Antibody Fv design against a Lachnospiraceae chagasin domain protein

The binder covered a stretch of β-strand surface, partly hydrophobic, and an adjoining acidic loop on the proteinase inhibitor I42 chagasin domain-containing protein from Lachnospiraceae. Every structure and binding outcome described here was predicted by a model, and none was measured experimentally.

Target sequence: MMNEMETGKSAGGDGMSWVVHEDMKIEMTKGDTPSFAFQAFLPDGSEYEFEEGDSVVFAAKRNKVDPEPAVRIEADVKEKMIRFSEEDTKHLELGKYIWELSLNKSSGYRCTFIANKVLKLTVEVA

Starting Fv: VH: QVQLVQSGAEVKKPGASVKVSCKGSGYTFTDYLIHWVRQAPGQRLEWIGEISPKSGKTKYNQKFKGRVTLTVDISASTAYMELSSLRSEDTAVYYCARLVFIEGSGYFIAIWGQGTLVTVSS VL: DVVMTQSPLSLPVTPGEPASISCRSSQSLLLLLGNNRLNWYLQKPGQSPQLLIYGASNRYSGVPDRFSGSGSGTDFTLKISRVEAEDVGVYYCMQDLRSPPTFGQGTKVEIK

Predicted starting complex, target first:
Amino acid sequence: MMNEMETGKSAGGDGMSWVVHEDMKIEMTKGDTPSFAFQAFLPDGSEYEFEEGDSVVFAAKRNKVDPEPAVRIEADVKEKMIRFSEEDTKHLELGKYIWELSLNKSSGYRCTFIANKVLKLTVEVA
Amino acid sequence: QVQLVQSGAEVKKPGASVKVSCKGSGYTFTDYLIHWVRQAPGQRLEWIGEISPKSGKTKYNQKFKGRVTLTVDISASTAYMELSSLRSEDTAVYYCARLVFIEGSGYFIAIWGQGTLVTVSS
Amino acid sequence: DVVMTQSPLSLPVTPGEPASISCRSSQSLLLLLGNNRLNWYLQKPGQSPQLLIYGASNRYSGVPDRFSGSGSGTDFTLKISRVEAEDVGVYYCMQDLRSPPTFGQGTKVEIK
């Protein structure tokens, strides 16, 4: 059942445009197109298999209290990837955002896998 | 002390089946998946599949789908791997293995049975 | 399947000298939280595999500190700072990010 799931996280693209830190902080150049893998586990260590109608969402806000996320990315649940497009970040202010990863089932059930992590948007440095 | 103890070596003819047992002790058997991995002589390790003792749910490497069946007997704390329609290339050492959970890092295959040599010869 | 490629495949070493083994994956093993699903195993002659390094760089319980792992994404390295006679065997890298989990070809370390 979903309420005992653990999540494993991340794959960088082969891009040299971002760094994922040990404190679970993503640092990327805004407008870049990195990709990250994720995994979810049941308590016995089996990987959770997403069902028809499941959606996984990466959402980031400048401030937790903002009514709308600044970044919202629907995962590729088949390949278990979060893929940034240029449009996801190119118009955003630089700096720190707080992100979470959540599962939404067609029944209306929602489960947050990961919360309160940092996304830092920077400009390209030579 | 956590242990996985496997059944003894087997010699089989092509076309036969083999069933290897893996008895877990020193832990709650239903808390962890059992993985099966084989190693043909001089070859790399190859994952066969996994089974949840709690749910009976299985996942198989597609290379073996249709020929391998994983089962458990919870009351005996024993997992079984049955491989049918044996061929000479199935000659290998077959291992069962269990995950460990490492806080902050997740699950990793770390506890292995002693291995069971299955020889398929005509 | 994710292809794991090790080099060298054979590594004769003099006792007390360092050893280094490279592993490359056909796709990135880096997770969103910054960890990598890359593990190292040692199989000593006549024995079952034993876990040495998990998550690219973490020593498993009981593993001596002469063993270290590094790398991220697609390129990983296992180092032994001073090889001892008990370190002989075949070293395998393994990915467990995508099913099926897959192993490298192995690197046979032996005393010369």

Binder residues are marked HC for heavy chain or LC for light chain, and unmarked residues belong to the target. Numbering runs sequentially along each chain.

In the starting model, CDR-L1 laid LC L31, LC L32 and LC L33 across the strands around F36, A37 and W99, while CDR-L3 met Q39, E79 and K80. The heavy chain gathered around the loop from P43 to E49. Each mutant was made from, and compared with, the incumbent, meaning the best design up to that point.

LC G34→H, in CDR-L1, was computed to be strongly unfavorable. The glycine had made no consistent contact with the target, and with histidine the binder could not be placed reliably. Lost contacts do not explain this, though the loop may need glycine's flexibility or small size.

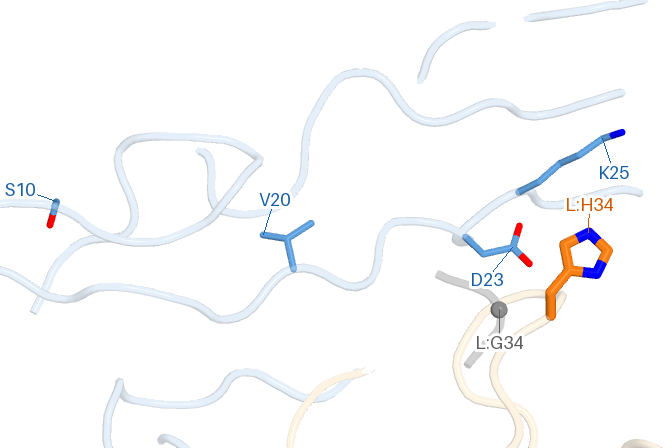
LC G34→H, with the old residue in gray, the new one in orange and target residues S10, V20, D23 and K25 in blue. Each close-up shows one of several predicted models, with close polar atoms joined by dashes; the description keeps to bonds found in a majority of the models.

With LC L32→I, also in CDR-L1, the modelled interface improved, and this mutant became the incumbent. The leucine had rested against I26, F36 and W99, its backbone hydrogen-bonded to that of A37. Isoleucine kept all of this and, in a shifted pose, also reached F58 and I82. Branching closer to the backbone probably suited the shape of this hydrophobic patch.

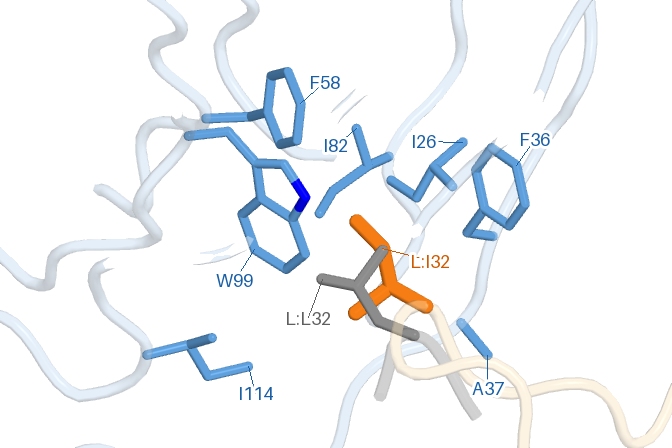
LC L32→I among target residues I26, F36, A37, F58, I82 and W99.

The CDR-L3 edit LC R98→Y was computed to be unfavorable and was dropped. Arginine had lain against K80 and hydrogen-bonded to the backbones of E79 and K80. Tyrosine removed a positive charge from beside that lysine but lost the bond to its backbone, although LC L97 gained one as the pose moved. Arginine's hydrogen bonding apparently outweighed any charge repulsion.

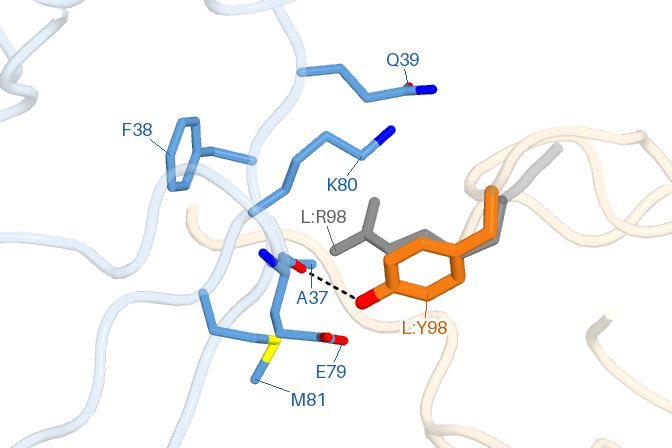
LC R98→Y with target residues Q39, E79, K80 and M81.

HC L33→A, in CDR-H1, was computed to be favorable and joined LC I32 in the incumbent. Leucine's packing against G45 and S46 disappeared, but the pose adjusted and recovered a backbone-to-backbone hydrogen bond with D44, present at the start and since lost. HC S52 also gained a hydrogen bond to S46. The smaller side chain may have let the target loop settle into a better bonding position.

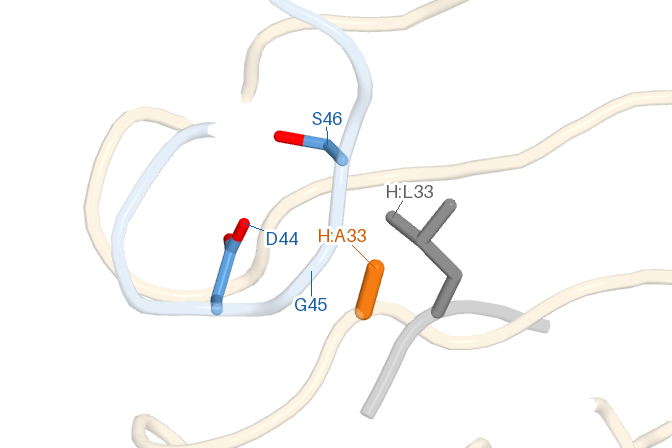
HC L33→A beside target residues D44, G45 and S46.

When the same position received HC A33→Y, the modelled interface deteriorated sharply. Alanine had bonded through its backbone to D44, whereas tyrosine yielded no dependable model of the complex. Taken with the leucine result, this suggested limited room beside the loop, and alanine stayed.

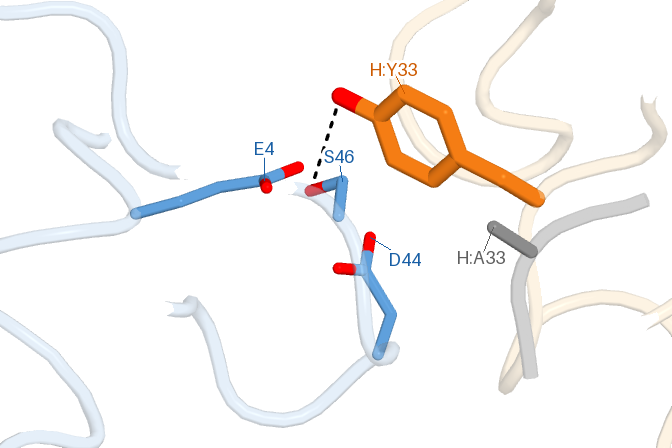
HC A33→Y with target residues E4, D44 and S46.

LC L31→F, in CDR-L1, was computed to be highly unfavorable. Phenylalanine retained leucine's contacts with A37 and F38 and added Q39. Elsewhere, LC I32 met F38 and HC A33 met S46, but HC S52 lost its hydrogen bond to S46, and HC K59 came near the similarly charged K80. Those polar costs may have exceeded the value of the extra packing, so leucine remained.

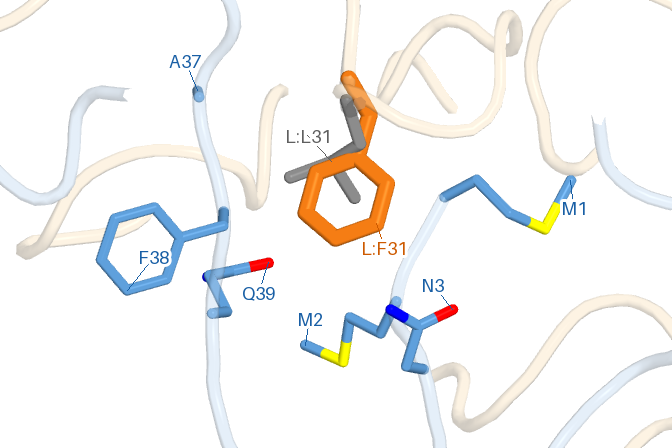
LC L31→F with target residues A37, F38 and Q39.

The modelled interface deteriorated with HC Y107→K in CDR-H3, leaving the incumbent in place. Tyrosine had hydrogen-bonded to the P43 backbone and leaned on D44 and G45. Lysine preserved the bond and the G45 contact, but the pose changed and packing against D44 was lost. A flexible, charged chain seemed a poor substitute for the ring, even beside an acidic loop.

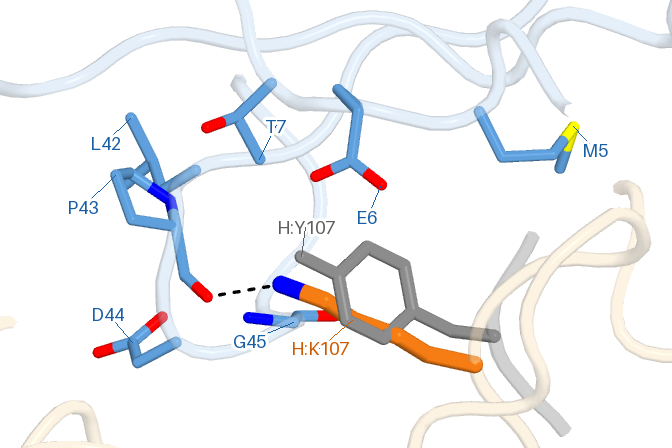
HC Y107→K near target residues L42, P43, D44 and G45.

LC R98→P was computed to be very unfavorable. Where arginine had engaged E79 and K80, proline left the binder without a credible placement. Proline cannot donate hydrogen bonds and also constrains the backbone, either of which could have disrupted CDR-L3.

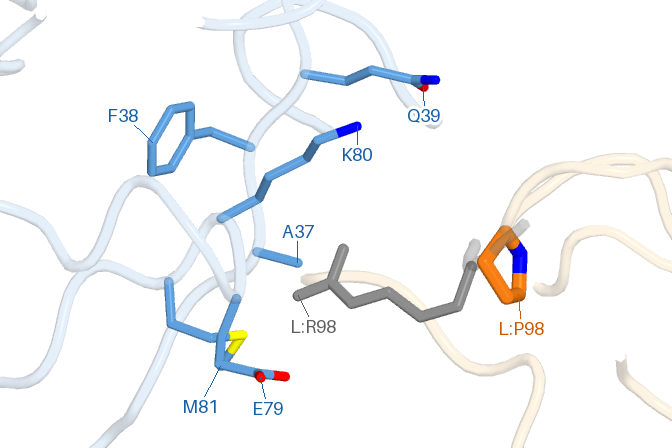
LC R98→P with target residues Q39, E79, K80 and M81.

After LC R37→Y, in CDR-L1, the modelled interface deteriorated severely. Arginine had only grazed Q39, yet the mutant could not be positioned with any certainty. So slight a contact does not account for the loss, and the ring may simply have fitted badly among its neighbors.

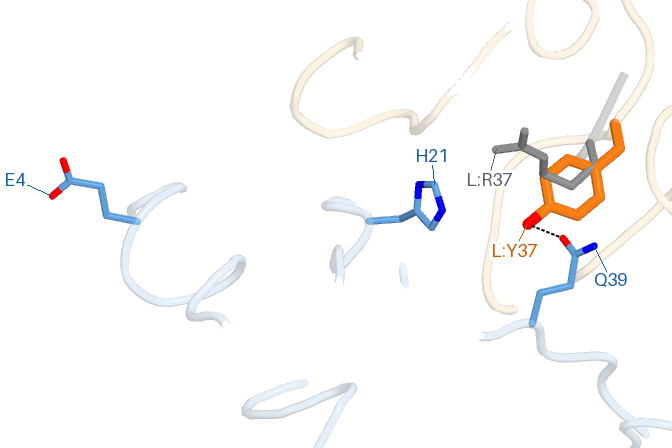
LC R37→Y with target residues E4, H21 and Q39.

HC Y32→V, in CDR-H1, was computed to be roughly neutral and was not carried forward. The pose moved, but valine merely brushed D44, as tyrosine had. The ring appeared to contribute little to the interface.

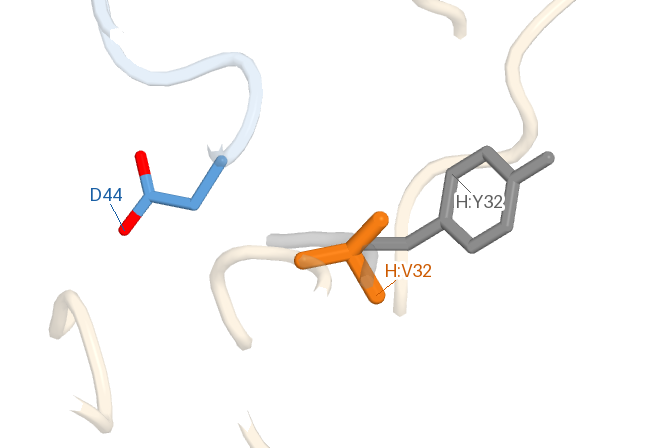
HC Y32→V beside target residue D44.

HC G106→N, in CDR-H3, left the modelled interface about as good as before. Glycine had had no persistent target partner, while asparagine rested against F41. The added contact brought no clear benefit, and the incumbent kept glycine.

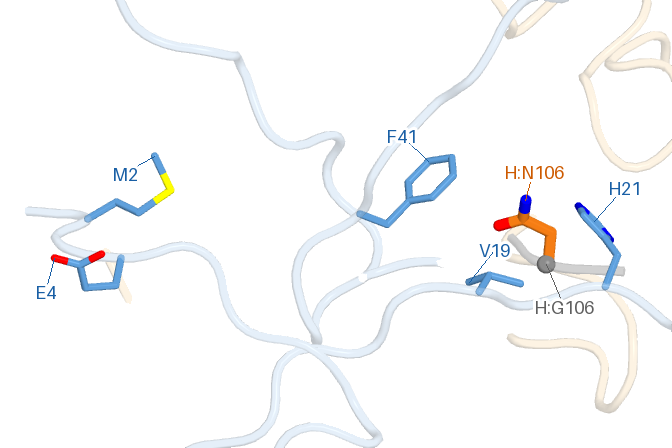
HC G106→N with target residues V19, H21 and F41.

With LC D96→S, in CDR-L3, the modelled interface improved, and the mutant replaced the incumbent. Aspartate and serine both hydrogen-bonded to Q39 through their backbones, so the direct contact was unchanged. The pose shifted, however, and LC R37 formed its own hydrogen bond to Q39. Removing the negative charge may have freed that arginine to engage the target.

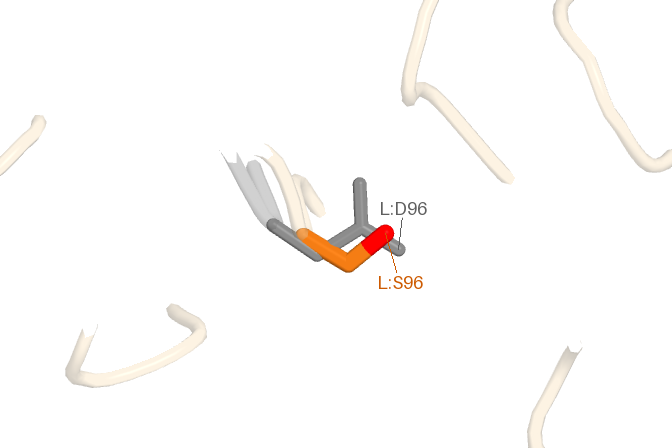
LC D96→S, with no target residue close enough to be drawn.

HC Y32→F was computed to make little difference and was not adopted. Phenylalanine made the same glancing contact with D44 as tyrosine. Along with the valine mutant, this pointed to a tolerant position at the edge of the interface.

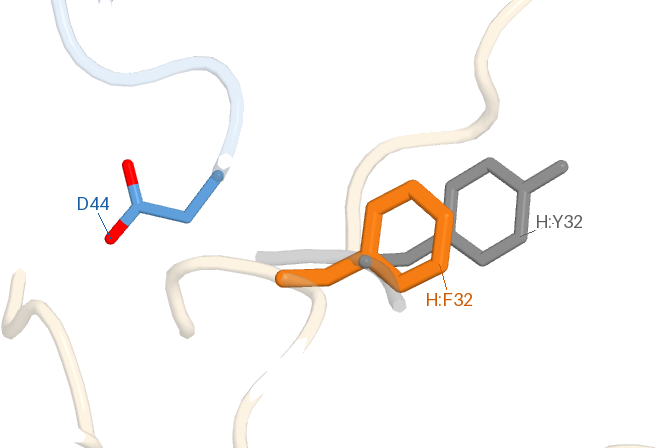
HC Y32→F beside target residue D44.

For HC S105→Q, in CDR-H3, the computed effect was essentially neutral. Serine had lacked a stable target contact, and the longer glutamine only skimmed V19 and H21, probably too lightly to matter. Serine was retained.

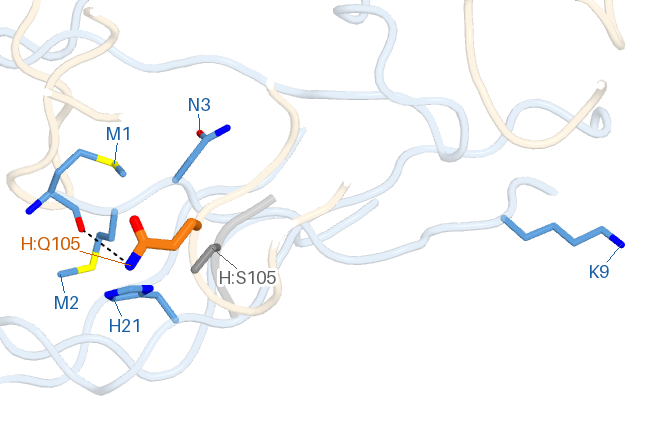
HC S105→Q with target residues M1, M2, N3, K9 and H21.

HC S52→N, in CDR-H2, was computed to be unfavorable and was set aside. Serine had hydrogen-bonded to D44 and S46. Asparagine bonded to and pressed against D44 but lost S46, suggesting that the short hydroxyl was better shaped to bridge this part of the loop.

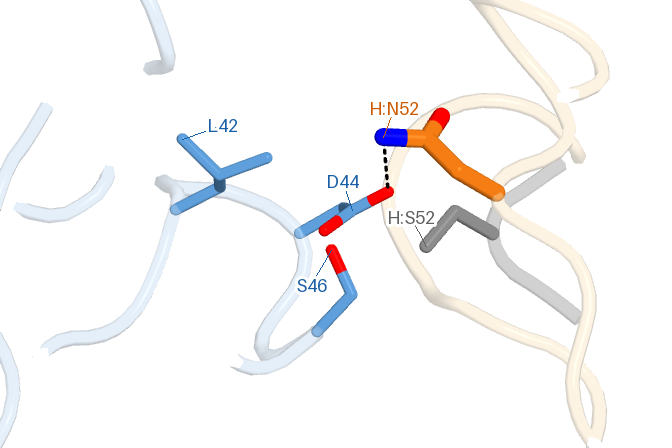
HC S52→N with target residues L42, D44 and S46.

The best design overall combined LC L32→I, HC L33→A and LC D96→S. It was computed to be far more favorable than the starting Fv, although confidence in its modelled interface was only moderate.

Final Fv: VH: QVQLVQSGAEVKKPGASVKVSCKGSGYTFTDYAIHWVRQAPGQRLEWIGEISPKSGKTKYNQKFKGRVTLTVDISASTAYMELSSLRSEDTAVYYCARLVFIEGSGYFIAIWGQGTLVTVSS VL: DVVMTQSPLSLPVTPGEPASISCRSSQSLLLILGNNRLNWYLQKPGQSPQLLIYGASNRYSGVPDRFSGSGSGTDFTLKISRVEAEDVGVYYCMQSLRSPPTFGQGTKVEIK

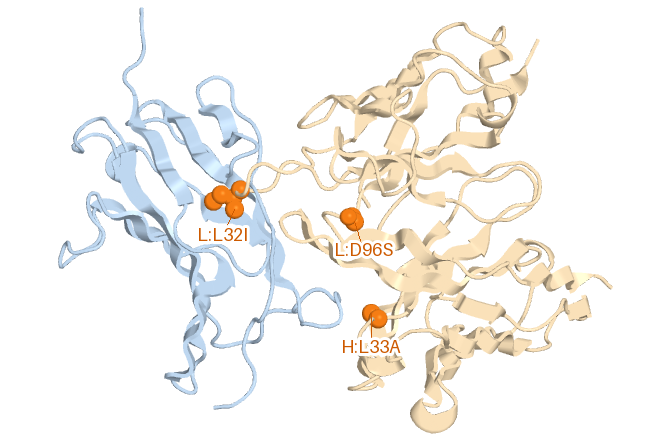
The whole final complex, with the target in pale blue, the binder in pale orange and the side chains that differ from the start as orange spheres.

On the target's strands, the predictions favored aliphatic side chains from CDR-L1. Isoleucine suited LC 32, against I26, F36, F58 and W99, and leucine suited LC 31, over A37 to Q39. LC L33, which was never varied, covered W99, I114 and K117. Beside that patch they favored hydrogen bonding, with arginine at LC 98 for the E79 and K80 backbones, and with LC R37 and the backbones of LC S96 and LC L97 around Q39. Neutral serine was preferred to aspartate at LC 96.

At the acidic loop, the predictions favored a small alanine at HC 33, a serine hydroxyl at HC 52 bridging D44 and S46, and tyrosine at HC 107 against F41, P43 and G45. HC 32, HC 105 and HC 106 tolerated the edits tried but offered no clear gain. The predictions argued against aromatic bulk at HC 33, LC 31 and LC 37, histidine in place of LC G34, lysine at HC 107, and any edit that gave up the hydrogen bonds of HC S52 or LC R98.